# Reading an antibody interface with SaV-like

The starting design is an antibody Fv whose heavy and light chains sit across the helices and adjoining loops of its target, SaV-like. All structures and binding effects described here are computed, and none is measured.

Target sequence: MKNEIQIDHPEHYQSDGIEVIDIIDNFNLNFNLGNSIKYILRADKKGNRKQDLQKALWYLNHELLKYNG

Starting design: VH: QVQLVQSGAEVKKPGASVKVSCKASGYTITDHTIHWVRQAPGQGLEWMGYIRSRFDRVKYNEKFKGKATMTSDTSASTAYMELSSLRSDDTAVYYCARLADFDFFFLYWGQGTTVTVSS VL: DIVMTQSPSTLSASVGDRVTITCKASQSIQKGLAWYQQKPGKAPKLLISDADDLESGVPSRFSGSGSGTEFTLTISSLQPDDFATYFCQQYYSTPWTFGQGTKLEIK

This is the structural model for those sequences.
């Protein structure tokens, strides 16, 4: 665990050349599911993992609100 | 740091075509989409679409299909947008832009290329 | 297409004022909205994403709020550098669309 710095690992951020919009377009995800995945993938890169996981959960919960249940 | 540098201003007559370039540096162009956005004089911004060079994928805003053609030369780290059959209402500033990492809004913008169409 | 409508189109204000700009979407876009600042002859600059997330390096006098169809950008104490045109943009569904802009002028 180093200094948490930040860094900069371009290869790590690139995920072998895949951008988040590729996932959304390839799987035809709606906005809530796309943002949930976005925040999951950001969680180890932006230095505030808990906040990003909370945002991912927020979007999943909002998708679930579409179901009567 | 990510930079997008566009070709210079162009003045064209109606019926001609123009090809605007956008050279990317500070990242690997095949790892991100390049988007094009136009701004007519005194007007707002319009998203024109994007090119995803690694997968040879182009997604156009339907309004610009047939008018715009997006291509790239990955060995030159450059994206292109060609406008065909120019009319005076194609006069605008054309921007290339890239999304923020892990996001869907535009953090990085080129400086813009002014295309003026006049007879 | 989702239409984004900003109000007002032009706003005159003085340094130190609190100003609010509104953006309305023609259908719910949840929080899929960004705010940009644009100065003459320059490309737009991102200020706020996800309706209320301030971008790094943007002064804290800028804030955003809203969800669904109505969104606001607030500048709590206007500074000389803030006189510019402001645009909202939805990225909820393609085609992505922008508001027509709000020009903030010095009074």
């Amino acid at each position: 665990m180093k200094n948490e710095i930040q860094i900069d690992h371009p290869e790590h951020y690139q995920s072998d050349g895949i951008e988040v919009i590729d996932i959304i377009d390839n799987f035809n995800l709606n906005f809530n599911l796309g943002n949930s995945i976005k925040y999951i993938l950001r969680a180890d890169k932006k230095g505030n993992r808990k906040q990003d996981l909370q945002k991912a959960l927020w979007y999943l919960n909002h998708e679930l609100l579409k179901y009567n249940g | 740091q990510v930079q997008l540098v566009q070709s210079g201003a162009e003045v064209k007559k109606p019926g001609a075509s123009v090809k605007v370039s956008c050279k990317a540096s500070g990242y690997t162009i095949t790892d991100h989409t390049i988007h094009w956005v136009r701004q007519a004089p005194g007007q707002g911004l319009e998203w024109m679409g994007y090119i995803r060079s690694r997968f040879d994928r182009v997604k156009y805003n339907e309004k610009f299909k047939g008018k715009a053609t997006m291509t790239s030369d990955t060995s030159a780290s450059t994206a292109y947008m060609e406008l065909s059959s120019l009319r005076s209402d194609d006069t605008a500033v054309y921007y290339c832009a890239r999304l923020a990492d892990f996001d869907f809004f535009f953090l990085y913008w080129g400086q813009g290329t002014t295309v003026t169409v006049s007879s | 297409d989702i239409v984004m409508t900003q109000s007002p189109s032009t706003l005159s204000a003085s340094v130190g004022d609190r100003v609010t700009i509104t953006c309305k979407a023609s259908q719910s876009i949840q929080k899929g909205l960004a705010w940009y600042q644009q100065k003459p002859g320059k490309a737009p600059k991102l200020l706020i994403s996800d309706a209320d997330d301030l971008e790094s390096g943007v002064p804290s006098r800028f804030s955003g709020s809203g969800s669904g169809t109505e969104f606001t950008l607030t500048i709590s104490s206007l500074q000389p550098d803030d006189f510019a045109t402001y645009f909202c943009q939805q990225y909820y569904s393609t085609p992505w669309t922008f508001g027509q802009g709000t020009k903030l002028e010095i009074k």

Numbering is sequential along each chain. Heavy CDR-H1 and CDR-H2 meet the target's acidic Glu19, Asp22 and Asp25, while CDR-H3 lays two phenylalanines against a surface that includes target Val20, Ile24 and Leu41. The light chain covers target Phe31 and Trp58 and pairs with target Lys38 and Lys55.

## Heavy p.Tyr50Val + p.Arg54Leu + p.Arg57Phe

Heavy Tyr50 touches target Ile21 and hydrogen-bonds to Asp25, heavy Arg54 bonds to the target's Gly17 backbone, and heavy Arg57 pairs with target Asp22. What if all three become nonpolar?

The predicted effect is strongly negative, and the start remains the running best. No reliable binding pose emerges, plausibly because an acidic surface loses three polar partners together.

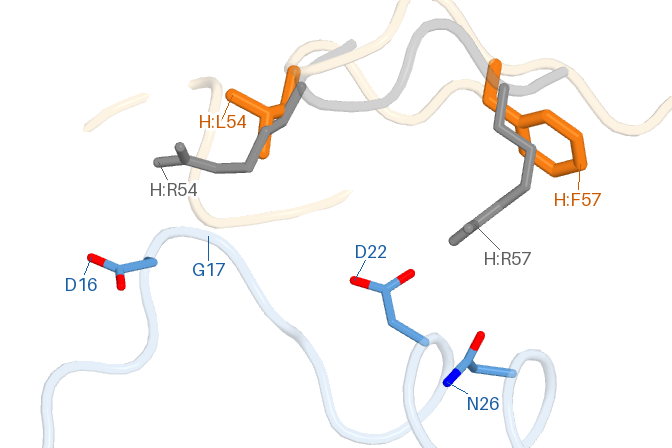
Heavy p.Arg54Leu + p.Arg57Phe near target Gly17 and Asp22, with old side chains gray, new ones orange and target residues blue. The close-ups each come from a single predicted structure, whose polar contacts are dashed; the text follows the consensus of the predictions, so the two can differ.

## Light p.Asp53Glu

Light Asp53, in CDR-L2, forms a salt bridge with target Lys55. Does a longer acid matter?

Predicted binding is about the same, so the edit is left out. Glutamate makes the same bridge, suggesting that either length reaches.

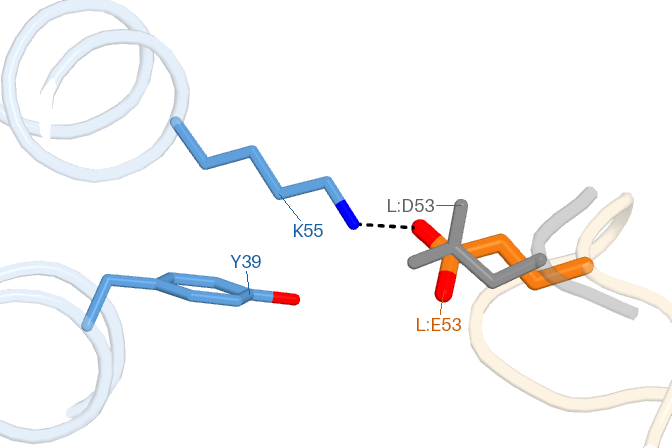
Light p.Asp53Glu beside target Tyr39 and Lys55.

## Heavy p.Arg52Ser

Heavy Arg52, in CDR-H2, bonds to the target's Gly17 backbone and lies against Asp22 in a salt bridge. How does a small serine fare?

It is predicted to improve binding, and this mutant becomes the running best. Serine hydrogen-bonds to target Asp22. Heavy Thr33 gains packing with target Ile21, and heavy Arg54 with target Gly17 and Ile18, although the CDR-H3 phenylalanines lose some. Removing the bulky guanidinium group may let its neighbors settle closer.

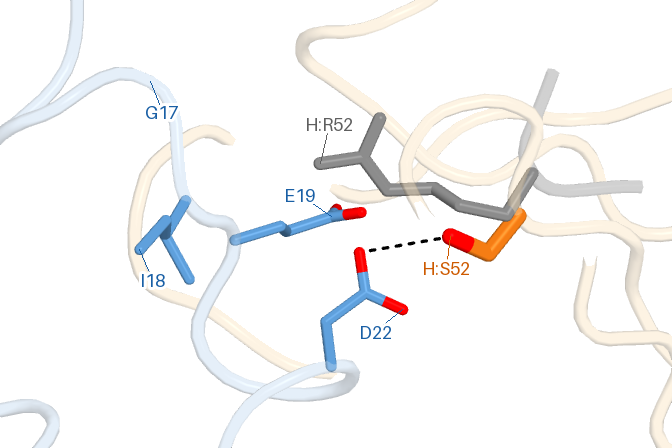
Heavy p.Arg52Ser among target Gly17, Ile18, Glu19 and Asp22.

## Heavy p.Phe55Asn + p.Leu99Tyr + p.Asp101Thr

Heavy Phe55 rests on target Asp22, heavy Leu99 rests on target Ile21, and heavy Asp101 grazes target Lys46. What follows from replacing them together?

The mutant is predicted to impair binding severely and is dropped. It cannot be placed with confidence. Crowding by tyrosine or loss of the phenylalanine's packing could contribute.

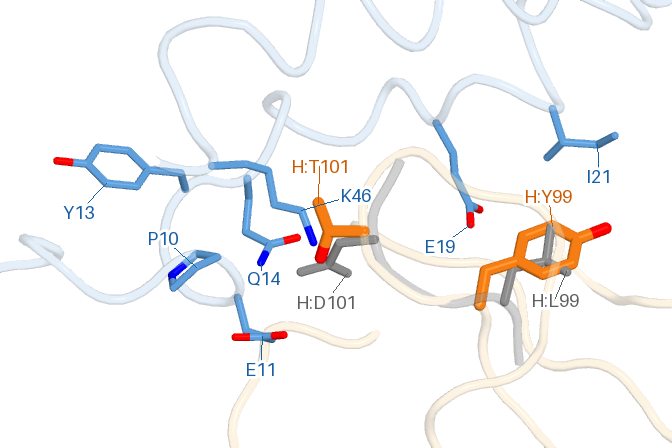
Heavy p.Leu99Tyr + p.Asp101Thr with target Glu19, Ile21 and Lys46.

## Heavy p.Leu99Arg

Heavy Leu99, in CDR-H3, makes a hydrophobic contact with target Ile21. What does arginine do here?

Its predicted effect is strongly negative, so leucine stays. Arginine still touches target Ile21 and adds a salt bridge to Glu19, but heavy Arg54 and Arg57 lose packing. Fitting a large charged group here probably costs more than the bridge returns.

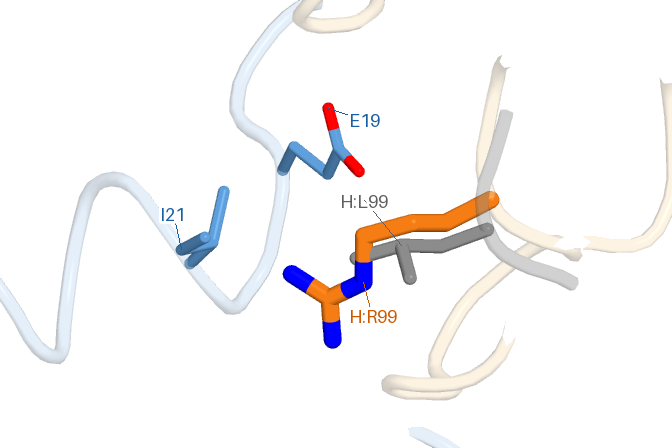
Heavy p.Leu99Arg next to target Glu19 and Ile21.

## Light p.Gln30Ser

In the running best, light Gln30 of CDR-L1 only brushes target Phe31, Asn32 and Tyr59. Does shortening it change anything?

The predicted effect is neutral, and the edit is not kept. Serine hydrogen-bonds to target Tyr59 and heavy Phe104 regains target Ile21, apparently with little net benefit.

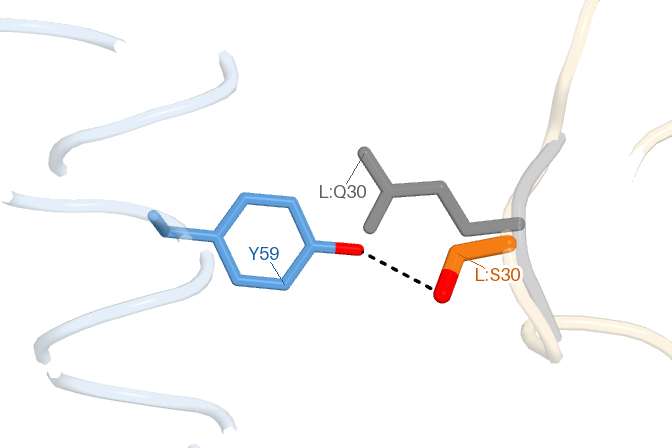
Light p.Gln30Ser near target Tyr59, with the old binder overlaid on the new pose.

## Heavy p.Asp31Asn + p.Ser52Lys + p.Arg57Lys

Heavy Asp31 touches target Gly17, and heavy Ser52 bonds to target Asp22. Heavy Arg57 bridges to that same acid and contacts target Asp25 and Asn26. How do these three edits add up?

Predicted binding hardly moves, and the running best stands. Heavy Asn31 keeps the old contact, and heavy Lys52 bonds to target Gly17 and bridges to Glu19 and Asp22. Heavy Lys57 merely grazes target Asp25, and heavy Arg54 loses its backbone bond, so gains and losses may cancel.

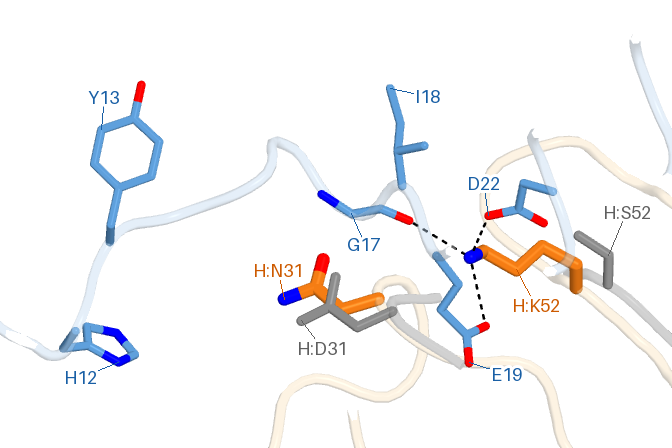
Heavy p.Asp31Asn + p.Ser52Lys with target Gly17, Glu19 and Asp22.

## Heavy p.Asp101Glu

Heavy Asp101, in CDR-H3, just reaches target Lys46. What does an extra methylene bring?

There is no clear predicted effect, and aspartate stays. Glutamate only skims target Ser15 and Lys46, which suggests a peripheral position, while heavy His32 loses its hydrogen bond to target Glu19.

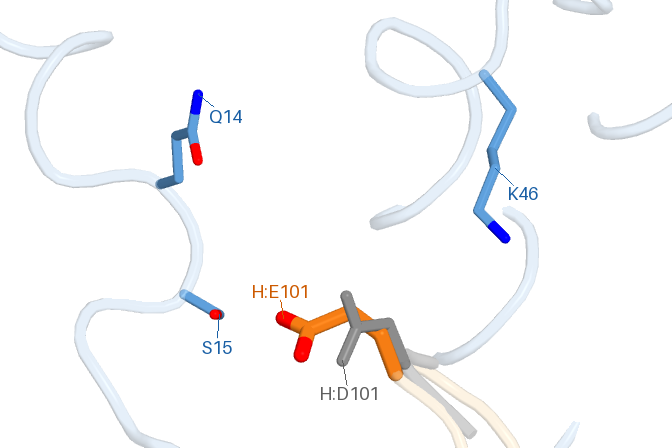
Heavy p.Asp101Glu near target Gln14, Ser15 and Lys46.

## Light p.Asp53Glu

Light Asp53 still pairs with target Lys55. Does glutamate behave differently with heavy Ser52 in place?

Predicted binding is again essentially unchanged, and the edit is set aside. The bridge persists, as seems reasonable for an unchanged charge.

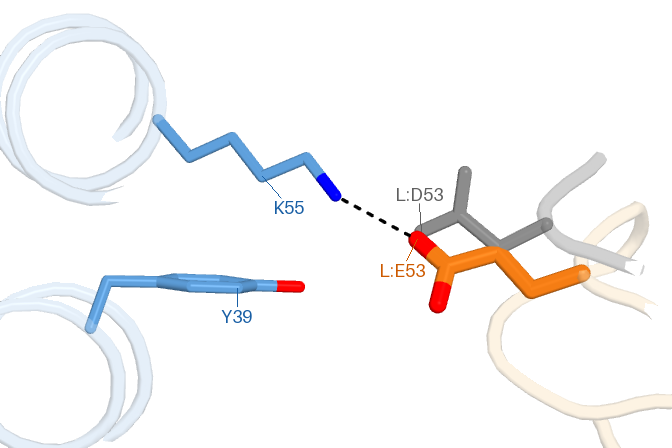
Light p.Asp53Glu with target Tyr39 and Lys55.

## Heavy p.Tyr50Ser + p.Phe55Tyr + p.Arg57Tyr

Heavy Tyr50 contacts target Ile21 and Asp25, heavy Phe55 lies on target Asp22, and heavy Arg57 spans target Asp22, Asp25 and Asn26. What comes of redistributing CDR-H2's rings?

The predicted effect is negative, and the mutant is discarded. Heavy Tyr55 still meets target Asp22, but heavy Ser50 has no stable contact and heavy Tyr57 hardly reaches target Asp25. Heavy Ser52 and Arg54 also lose hydrogen bonds, so a thinner polar network is the likely cause.

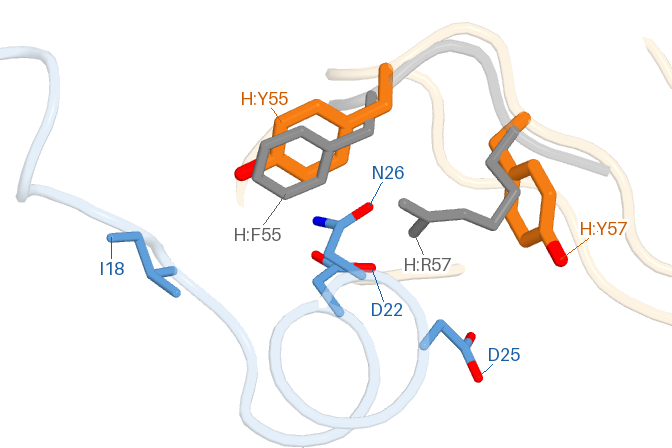
Heavy p.Phe55Tyr + p.Arg57Tyr beside target Ile18, Asp22, Asp25 and Asn26.

## Heavy p.Thr33Ser + p.Ser52Asn + p.Asp103Gly

Heavy Thr33 hydrogen-bonds to target Glu19 and touches Ile21, heavy Ser52 bonds to target Asp22, and heavy Asp103 bridges to target Lys38, Arg42 and Lys46. What happens with an edit in each heavy CDR?

Together they are predicted to impair binding greatly, and the running best is retained. With no dependable pose, contacts cannot show which edit is responsible.

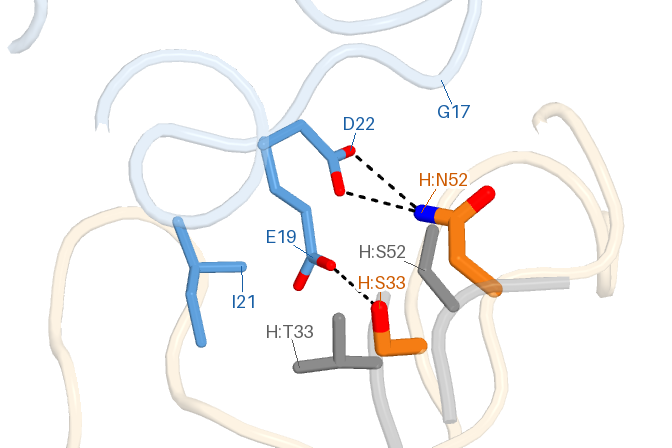
Heavy p.Thr33Ser + p.Ser52Asn near target Glu19, Ile21 and Asp22.

## Heavy p.Arg57Glu

Heavy Arg57 pairs with target Asp22, lies along Asp25 and hydrogen-bonds to Asn26. What does reversing its charge do?

The reversal has a negative predicted effect and is not adopted. Glutamate keeps only a faint contact with target Asn26. The salt bridge is gone, and the target's nearby acids probably repel the new one.

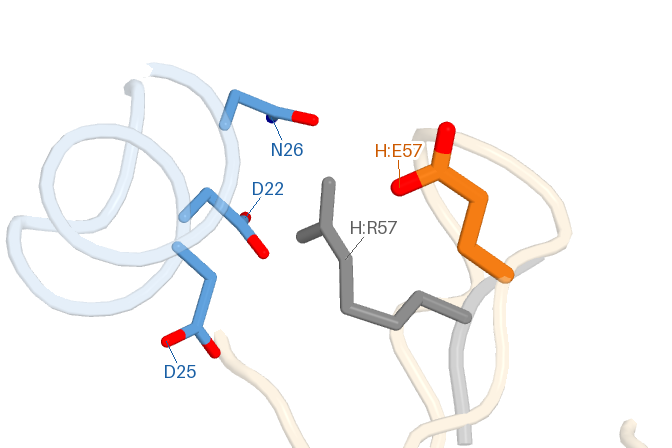
Heavy p.Arg57Glu with target Asp22, Asp25 and Asn26.

## Heavy p.Asp103Gly + light p.Gln30Ile + light p.Asp53Glu

Heavy Asp103 bridges to target Lys38, Arg42 and Lys46, light Gln30 brushes target Phe31, Asn32 and Tyr59, and light Asp53 pairs with target Lys55. How does this change to both chains turn out?

It is predicted to improve binding, and all three edits enter the running best. Light Ile30 settles against target Phe31 and Trp58. Heavy Gly103 only grazes target Lys38, but light Glu53 now bridges to target Arg42 as well as Lys55, and heavy Phe104 regains target Ile21. Hydrophobic packing and a new partner for the target's arginine may outweigh the lost bridges, though no single edit can be credited.

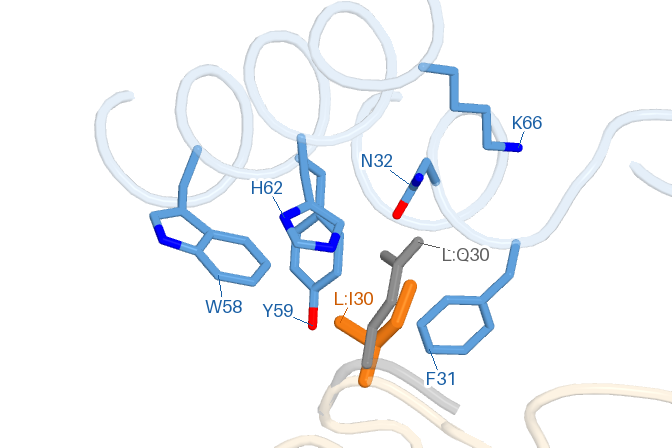
Light p.Gln30Ile among target Phe31, Trp58, Tyr59 and His62.

## Heavy p.Tyr27Gln + p.Arg57Lys + p.Phe104Pro

Heavy Tyr27 has no lasting target contact, heavy Arg57 engages target Asp22, Asp25 and Asn26, and heavy Phe104 nestles among target Val20, Ile21, Ile24 and Lys38. What results from replacing these three?

A large negative effect is predicted, so none is carried forward. Heavy Gln27 and Pro104 make no stable contact, and heavy Lys57 only skims target Asp25 and Asn26. Uncovering the hydrophobic patch is a likely cause, although the proline is not tested alone.

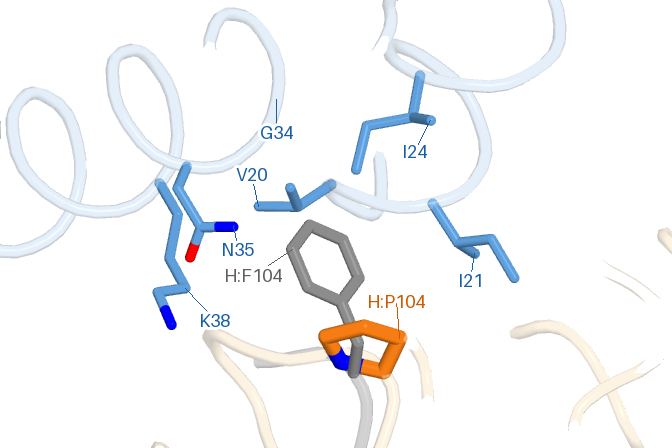
Heavy p.Phe104Pro facing target Val20, Ile21, Ile24 and Lys38.

## Heavy p.Phe105Thr

Heavy Phe105, in CDR-H3, makes no consistent contact with the target. Does threonine make a difference?

The predicted effect is positive, and the edit joins the running best. Threonine makes no consistent contact either, so contacts do not explain the gain. An influence on loop shape is one possibility.

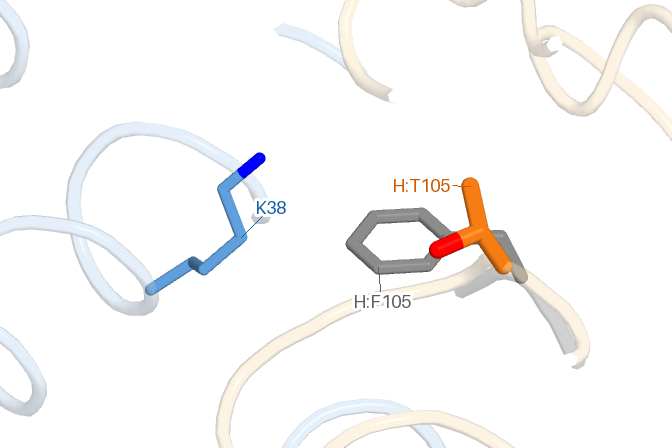
Heavy p.Phe105Thr with target Lys38.

## Heavy p.Asp31Ser

Heavy Asp31, in CDR-H1, now touches and hydrogen-bonds to target Ser15. What if it becomes serine?

Predicted binding stays level, and aspartate is retained. Serine lightly contacts target Ser15, Gly17 and Glu19, and heavy His32 loses its bond to target Glu19. The lost bonds appear to contribute little.

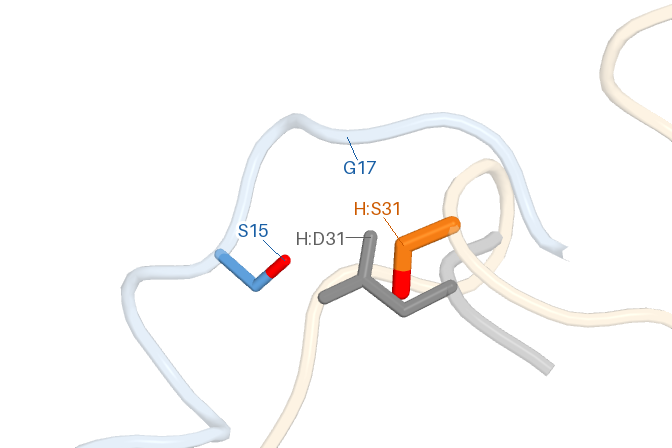
Heavy p.Asp31Ser beside target Ser15 and Gly17.

## The overall best design

The best design carries heavy p.Arg52Ser + p.Asp103Gly + p.Phe105Thr and light p.Gln30Ile + p.Asp53Glu. It has a confidently modelled interface and is predicted to bind far better than the start.

Its sequence: VH: QVQLVQSGAEVKKPGASVKVSCKASGYTITDHTIHWVRQAPGQGLEWMGYISSRFDRVKYNEKFKGKATMTSDTSASTAYMELSSLRSDDTAVYYCARLADFGFTFLYWGQGTTVTVSS VL: DIVMTQSPSTLSASVGDRVTITCKASQSIIKGLAWYQQKPGKAPKLLISDADELESGVPSRFSGSGSGTEFTLTISSLQPDDFATYFCQQYYSTPWTFGQGTKLEIK

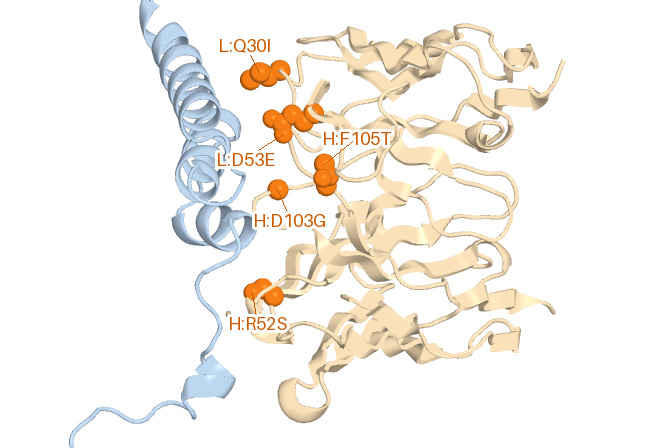
The whole final complex, with the target pale blue, the binder pale orange and side chains that differ from the start as orange spheres.

## What SaV-like wants from a binder

Along the target's acidic stretch of Glu19, Asp22 and Asp25, the predictions favor hydrogen-bonding side chains at heavy Thr33, Tyr50 and Ser52, with positive charge at heavy Arg57 and Lys59. The target's basic Lys38, Arg42 and Lys55 are met by acids at light Asp50 and Glu53.

Hydrophobic side chains carry much of the rest. Heavy Leu99, heavy Phe104 and light Trp96 surround target Ile21, heavy Phe102 covers target Leu41, and light Ile30, Tyr91 and Tyr92 gather on target Phe31.

The predictions prefer serine to arginine at heavy 52 and threonine to phenylalanine at heavy 105. They disfavor arginine at heavy 99 and glutamate at heavy 57. On the evidence of combined edits only, they also disfavor stripping CDR-H2 of its polar contacts or replacing heavy Phe104 with proline.